The target was a SEL1-like repeat protein from Butyricicoccus.

Target sequence: MKHINPGEQFRIPMDAVEDDVEKSGNKRLKTIWEKIQQEQDVDAMEYMSLAYIYGNSGLPASLEKGIGFLHLAAQGGCTTAQHYMADCYAYGIGVPQNIGLACRYYRLSTQDSDDELRETARRQLERLQTY

Starting minibinder: MSESARRARRILNEPFDDDEISDEAYFGKKFLRRFVLVYEDDDELVDLFYEVAENFDPDDLRDAVKEVLSEFGLDIDDAKDAYYDYRRRRRRRR

Predicted structure:
Amino acid sequence: MKHINPGEQFRIPMDAVEDDVEKSGNKRLKTIWEKIQQEQDVDAMEYMSLAYIYGNSGLPASLEKGIGFLHLAAQGGCTTAQHYMADCYAYGIGVPQNIGLACRYYRLSTQDSDDELRETARRQLERLQTY
Amino acid sequence: MSESARRARRILNEPFDDDEISDEAYFGKKFLRRFVLVYEDDDELVDLFYEVAENFDPDDLRDAVKEVLSEFGLDIDDAKDAYYDYRRRRRRRR
Repeated sequence: MKHINPGEQFRIPMDAVEDDVEKSGNKRLKTIWEKIQQEQDVDAMEYMSLAYIYGNSGLPASLEKGIGFLHLAAQGGCTTAQHYMADCYAYGIGVPQNIGLACRYYRLSTQDSDDELRETARRQLERLQTY
Repeated sequence: MSESARRARRILNEPFDDDEISDEAYFGKKFLRRFVLVYEDDDELVDLFYEVAENFDPDDLRDAVKEVLSEFGLDIDDAKDAYYDYRRRRRRRR
């Protein structure tokens, strides 16, 4: 698989998320969820990923849903999320390790405005693109 | 950005030595790093985040961060909202 379209592997269970958000009673989270649905807001996707990974804002903790939103943000061009997905693939965090995908995401993330994330991505590319 | 904030950002972004870090520890470090970015002008808060990053087991970072925030009258939702707004402003600029 040479394409960087793993979004087809990370289906977000939309009805379950809608139910989680409604049960949370959290108005900010509901606004975030609406921005994801209506605007495909990649920063809202990252917000949702954080909320699910740690189970805050009234959400039940779910690493699977959290990484799903993180991946959706990365697919949408969020360079910070691309860096985090690269780490996930490089170290097998929440997904099976995949060095090829890690390198592709690190390369995309070198457009991030955070100079330390860019430098780390370049160092990881050098390390992982061995021989 | 203060020296403390710069150091905290770097430490919280350092690569792992191997595949031995847990999922919670990894995301705990990235979670904390987001707050260092948002609160970078508050040296006392950043120093506490840095101490948490240095002294706590990575698996305990989430709860330690919540305690630090609460000492400043903040909760996790306040910090996440501030980070979202920070990110939206940066995305809108070109």

Nothing was measured in the laboratory; every structure and every effect on binding is a computed prediction.

Against the starting design, the first parent, the binder replacement F31K likely lost on binding. In helix 2, F31 had rested against the target's L50 and Y54, whereas lysine reached only Y54. Contacts also shifted farther away, where the binder's N13 lost its hydrogen bonds to target E116 and T120. A flexible, charged chain was probably a poor substitute for a ring on this largely nonpolar patch. F31 stayed.

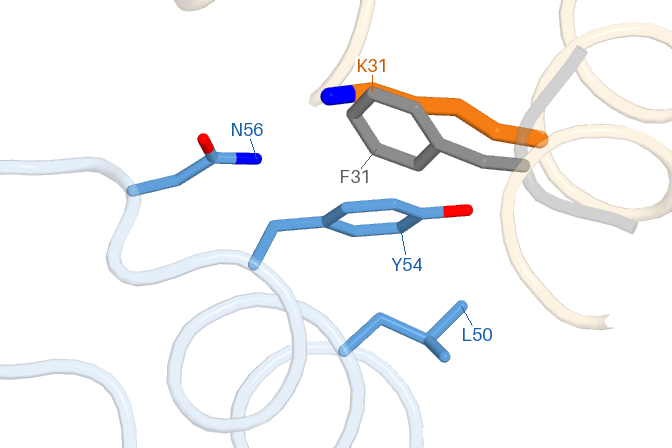
F31K beside target L50, Y54 and N56, with the old side chain in gray, the new one in orange and target residues in blue. These views use one predicted model apiece and draw its polar contacts as dashes; the text follows the consensus of the predictions, so the two can differ.

The variant combining P15K and K80N showed no predicted change from the parent. The loop residue P15 had only grazed target Y91, T120, R123 and Q124, and lysine found no lasting partner. In helix 5, K80 had hydrogen-bonded to target N56 and S57; asparagine instead bonded to the backbone of Y47 and lay against Y47 and L50. One set of contacts may have compensated for the other. Neither replacement was kept.

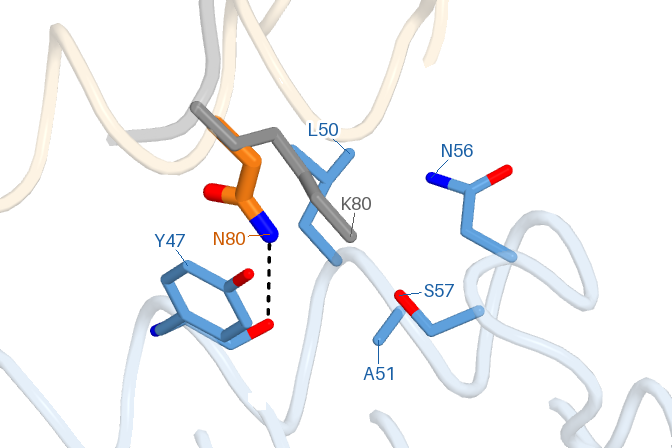
K80N with target Y47, L50, A51, N56 and S57.

R62H with D77Y yielded a binder expected to grip the target less firmly than the parent. In helix 4, R62 had leaned on target Y54 and hydrogen-bonded to its backbone, and histidine exchanged this for a bond to N56. In helix 5, D77 had bonded to target S57, while tyrosine covered N56 and S57 and bonded to the S57 backbone. Letting go of Y54 was a plausible cost, but neither replacement was tried alone. Both were dropped.

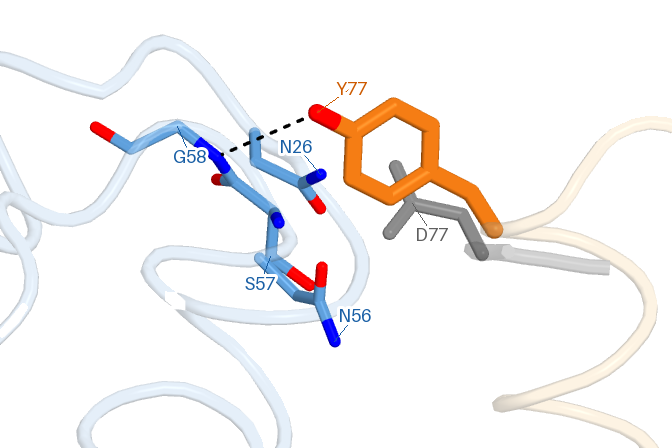
D77Y with target N26, N56, S57 and G58.

Against the parent, K80L likely won on binding. Lysine had run alongside target Y47 and N56, hydrogen-bonding to N56 and S57. Leucine gave up those bonds and settled among Y47, L50 and A51 on a target helix. Covering this hydrophobic surface was apparently worth more than polar bonds to the neighboring loop, for which water could compete. This variant became the parent.

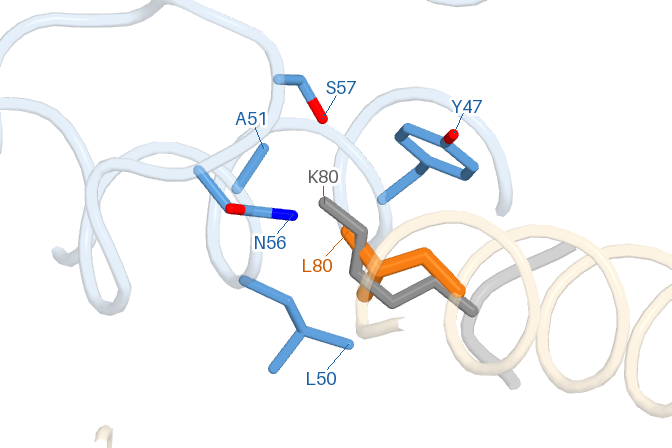
K80L with target Y47, L50, A51, N56 and S57.

Y84F, in the binder's helix 5, was a predicted regression from the parent. The tyrosine had sat among target I32, K35, D43, A44 and Y47 and made a hydrogen bond to D41. Phenylalanine preserved most of the packing but lost that bond and the contact with K35, and the binder's R87 lost its salt bridge to target D43. Since only a hydroxyl was removed, that group probably helped seat the ring beside these acidic residues. The tyrosine was retained.

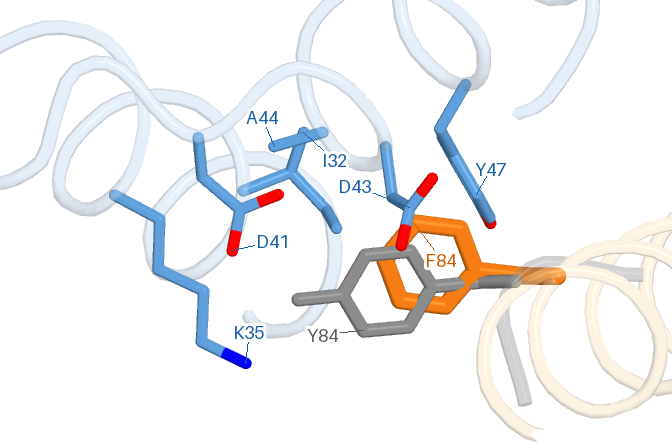
The binder's Y84F among target I32, K35, D41, D43, A44 and Y47.

L80F gave a binder modelled to hold the target less firmly than the parent. Phenylalanine met the same target residues as leucine, Y47, L50 and A51, and extended to N56, so the contacts alone did not explain the decline. One possibility was that a larger, rigid ring fitted this spot less comfortably than a branched aliphatic chain. L80 remained.

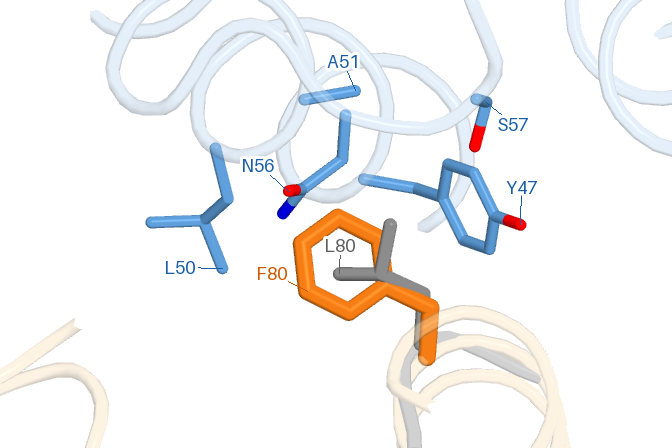
L80F with target Y47, L50, A51, N56 and S57.

R10A with R91E likely tied with the parent on binding. Position 10, in helix 1, only brushed target E116 as either arginine or alanine. In helix 5, R91 had formed a salt bridge with target D43, which glutamate replaced with a glancing contact at S113. Reversing a charge near an acidic patch might have been costly, so the tie suggested that this bridge contributed little. The parent was unchanged.

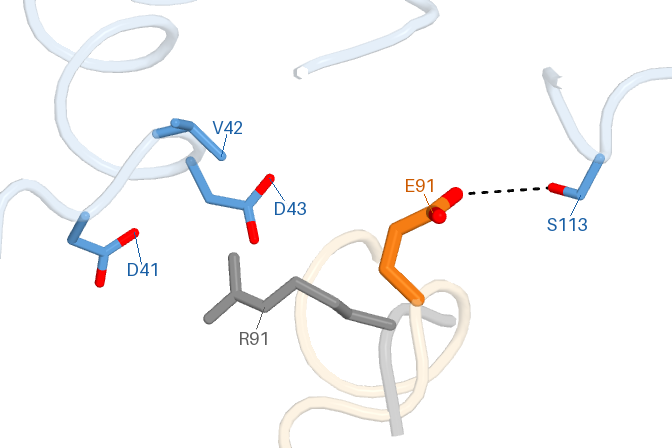
R91E with target D41, V42, D43 and S113.

The I21R variant brought no computed change from the parent. Isoleucine, in the loop before helix 2, had touched target I93, while arginine made no stable contact. The binder's F16 picked up I93 instead, which may have offset the loss. The replacement was not carried forward.

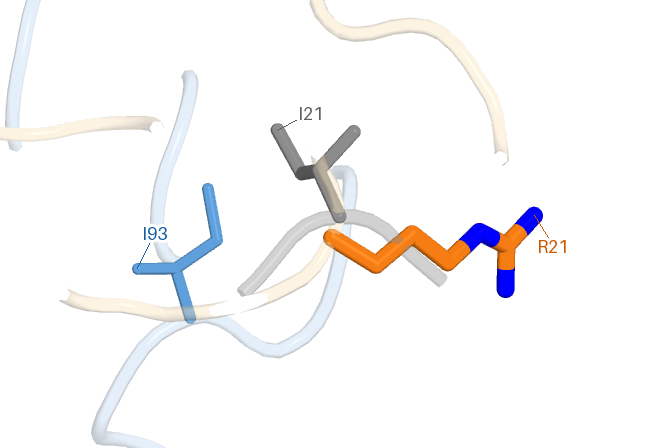
I21R beside target I93.

L37I with L80F produced a binder predicted to grip less firmly than the parent. Position 37, in helix 2, scarcely reached target D114 with either side chain. F80 contacted target Y47, L50 and N56 but lacked leucine's contact with A51, and the binder's nearby Y83 no longer lay against target E46 and L50. Because L80F had already fared worse alone, the ring was the likelier cause, perhaps through crowding. Both replacements were discarded.

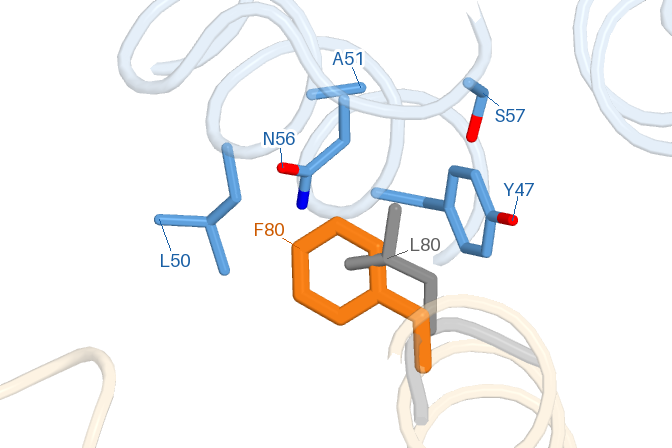
L80F, in the variant also carrying L37I, with target Y47, L50, A51, N56 and S57.

Set against the parent, F31W with R34E likely came out level on binding. Tryptophan covered target L50 and Y54 as phenylalanine had. A turn along helix 2, R34 had made a salt bridge to target E46 and lain against target L50 and Y84; glutamate exchanged these for a hydrogen bond to the target's Y84. The larger ring seemed tolerable, although a gain from one replacement could have hidden a loss from the other. Neither was adopted.

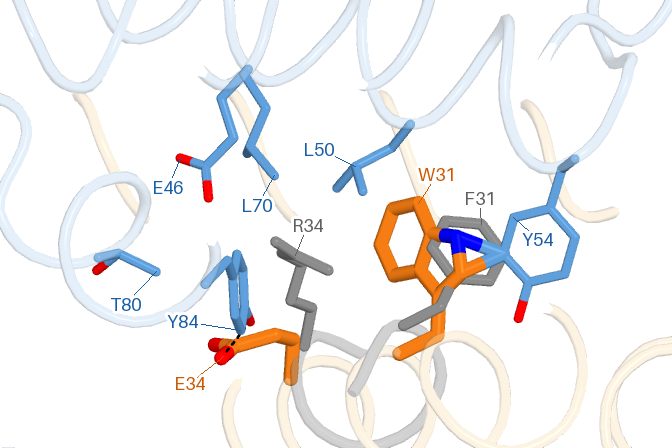
F31W and R34E with target E46, L50, Y54, L70, T80 and Y84.

The variant pairing K30M with R62Y was a predicted improvement on the parent. In helix 2, methionine lay against the target's Y84 as lysine had, but without a charge. Y62 kept arginine's packing against target Y54 and hydrogen-bonded to N56 in place of the Y54 backbone. The binder's E24 and F27 also gained contacts with Y54, while its R9 and R33 lost salt bridges to target D115 and D114, respectively. A less polar contact at position 30 and fuller enclosure of target Y54 could each have helped, and their shares were not separated. Both replacements passed into the new parent.

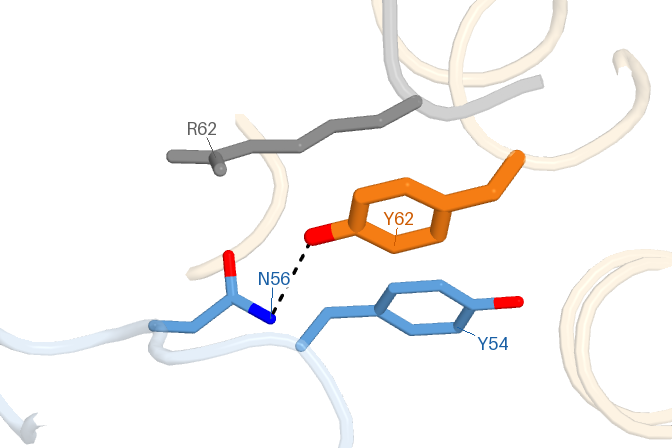
R62Y with target Y54 and N56, the old binder laid onto the new pose.

F31H yielded a binder expected to hold on about as firmly as the parent. Histidine maintained the packing against target L50 and Y54 and added a hydrogen bond to the L50 backbone. Taken with the lysine and tryptophan variants, this suggested that a flat ring mattered more at position 31 than strong hydrophobicity. The parent kept F31.

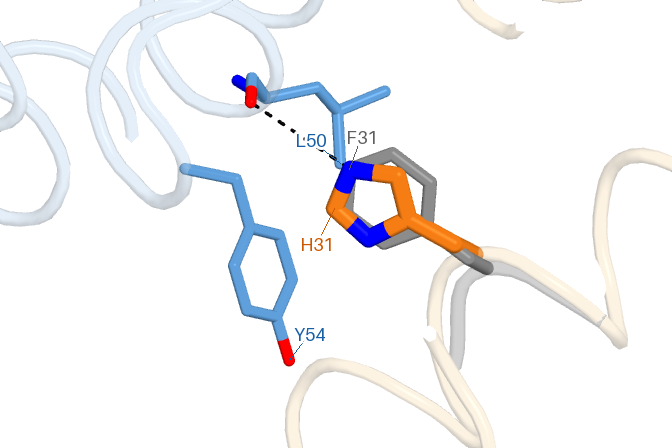
F31H with target L50 and Y54.

Against the parent, I21V likely tied on binding. In this parent the loop isoleucine rested on target Y91, and the shorter valine only skimmed I93. As with arginine earlier, giving up the packing had little apparent cost, which pointed to a minor role for position 21. Isoleucine stayed.

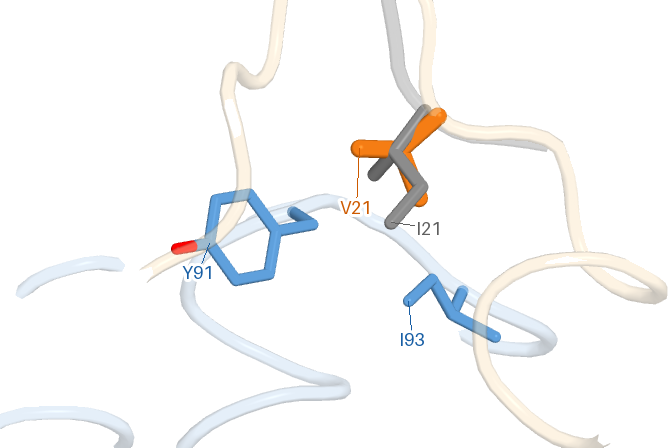
I21V with target Y91 and I93.

Y62F with R92Q amounted to no predicted change from the parent. Phenylalanine stayed against target Y54 but lost the hydrogen bond to N56, while position 92, late in helix 5, had no persistent target contact before or after. The ring therefore seemed to be the useful part of Y62, in contrast to the binder's Y84, where removing the hydroxyl had carried a penalty. Neither replacement was kept.

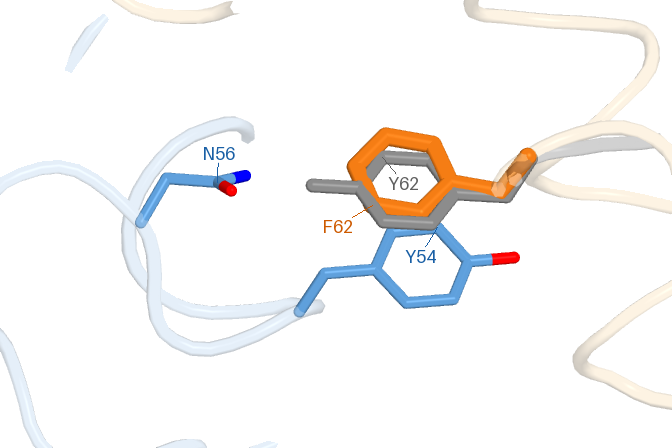
Y62F with target Y54 and N56.

D23V gave a binder whose modelled grip matched the parent's. Aspartate, early in helix 2, had touched target I93, and valine touched L63 instead; the binder's R33 also regained its salt bridge to target D114. A nonpolar side chain might have suited these hydrophobic neighbors, but it appeared merely to trade one partner for another. D23 remained.

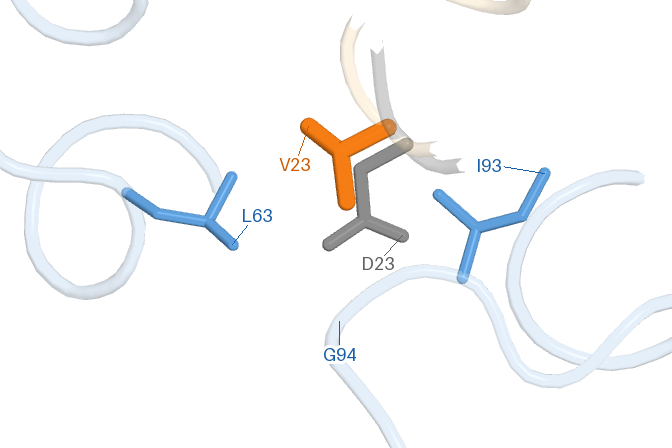
D23V with target L63, I93 and G94.

R9N with E24A likely drew level with the parent on binding. In helix 1, asparagine lost arginine's salt bridge to target D114 but stayed against E116 and formed a hydrogen bond with it. Position 24, in helix 2, bonded to target Y54 through its own backbone, so alanine preserved that link. Neither original side chain appeared essential, and the parent stood.

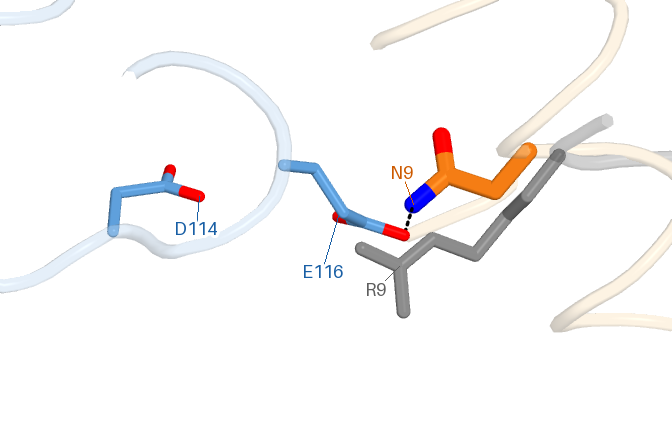
R9N with target D114 and E116.

R88Q was a computed improvement on the parent. In helix 5, arginine had formed a salt bridge with target D41 but also sat close to the positive charge of K35. Glutamine hydrogen-bonded to target D41 and D43. A neutral amide probably relieved the repulsion while still engaging the acids, and the gain came despite losses elsewhere, including the bond from the binder's R87 to target T80. The replacement was kept.

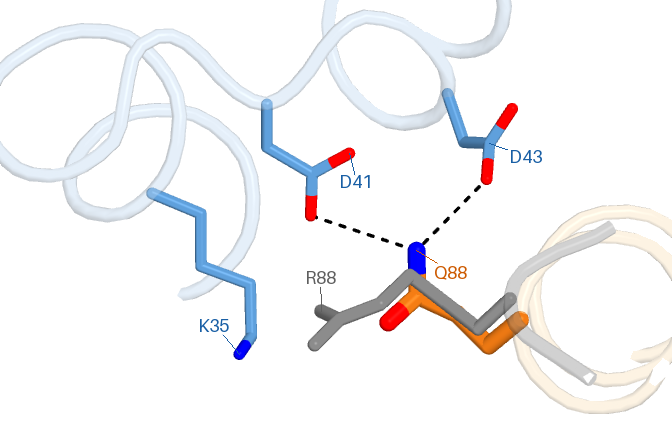
R88Q with target K35, D41 and D43.

The best design overall carried K30M, R62Y, K80L and R88Q. Its predicted binding was far better than that of the start, and its interface was modelled with confidence.

Final minibinder: MSESARRARRILNEPFDDDEISDEAYFGKMFLRRFVLVYEDDDELVDLFYEVAENFDPDDLYDAVKEVLSEFGLDIDDALDAYYDYRQRRRRRR

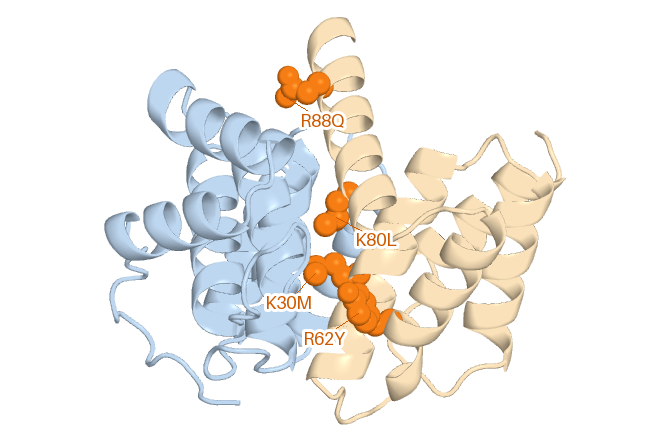
The whole final complex, with the target in pale blue, the binder in pale orange and side chains that differ from the start as orange spheres.

The predictions favored a binder that covered the target's Y47, L50, A51 and Y54 with uncharged side chains of suitable shape, supplied by helices 2, 4 and 5. That meant leucine at binder position 80 and a ring at 31. It also meant tyrosine or phenylalanine at 62, together with methionine at 30 against the target's Y84. Where the target mixed charges, at K35, D41 and D43, they favored neutral hydrogen-bonding groups: tyrosine at binder position 84 and glutamine at 88.

The choices to avoid, on these predictions, were lysine at binder position 31, phenylalanine at 80 or 84, a positive charge at 88, and the combination of H62 with Y77. Variants at binder positions 9, 10, 15, 21, 23, 24, 34, 91 and 92 made little difference, though most came in pairs that could have masked opposing effects. On the whole, this target appeared to reward well-fitted packing and freedom from like-charge repulsion more than it rewarded salt bridges.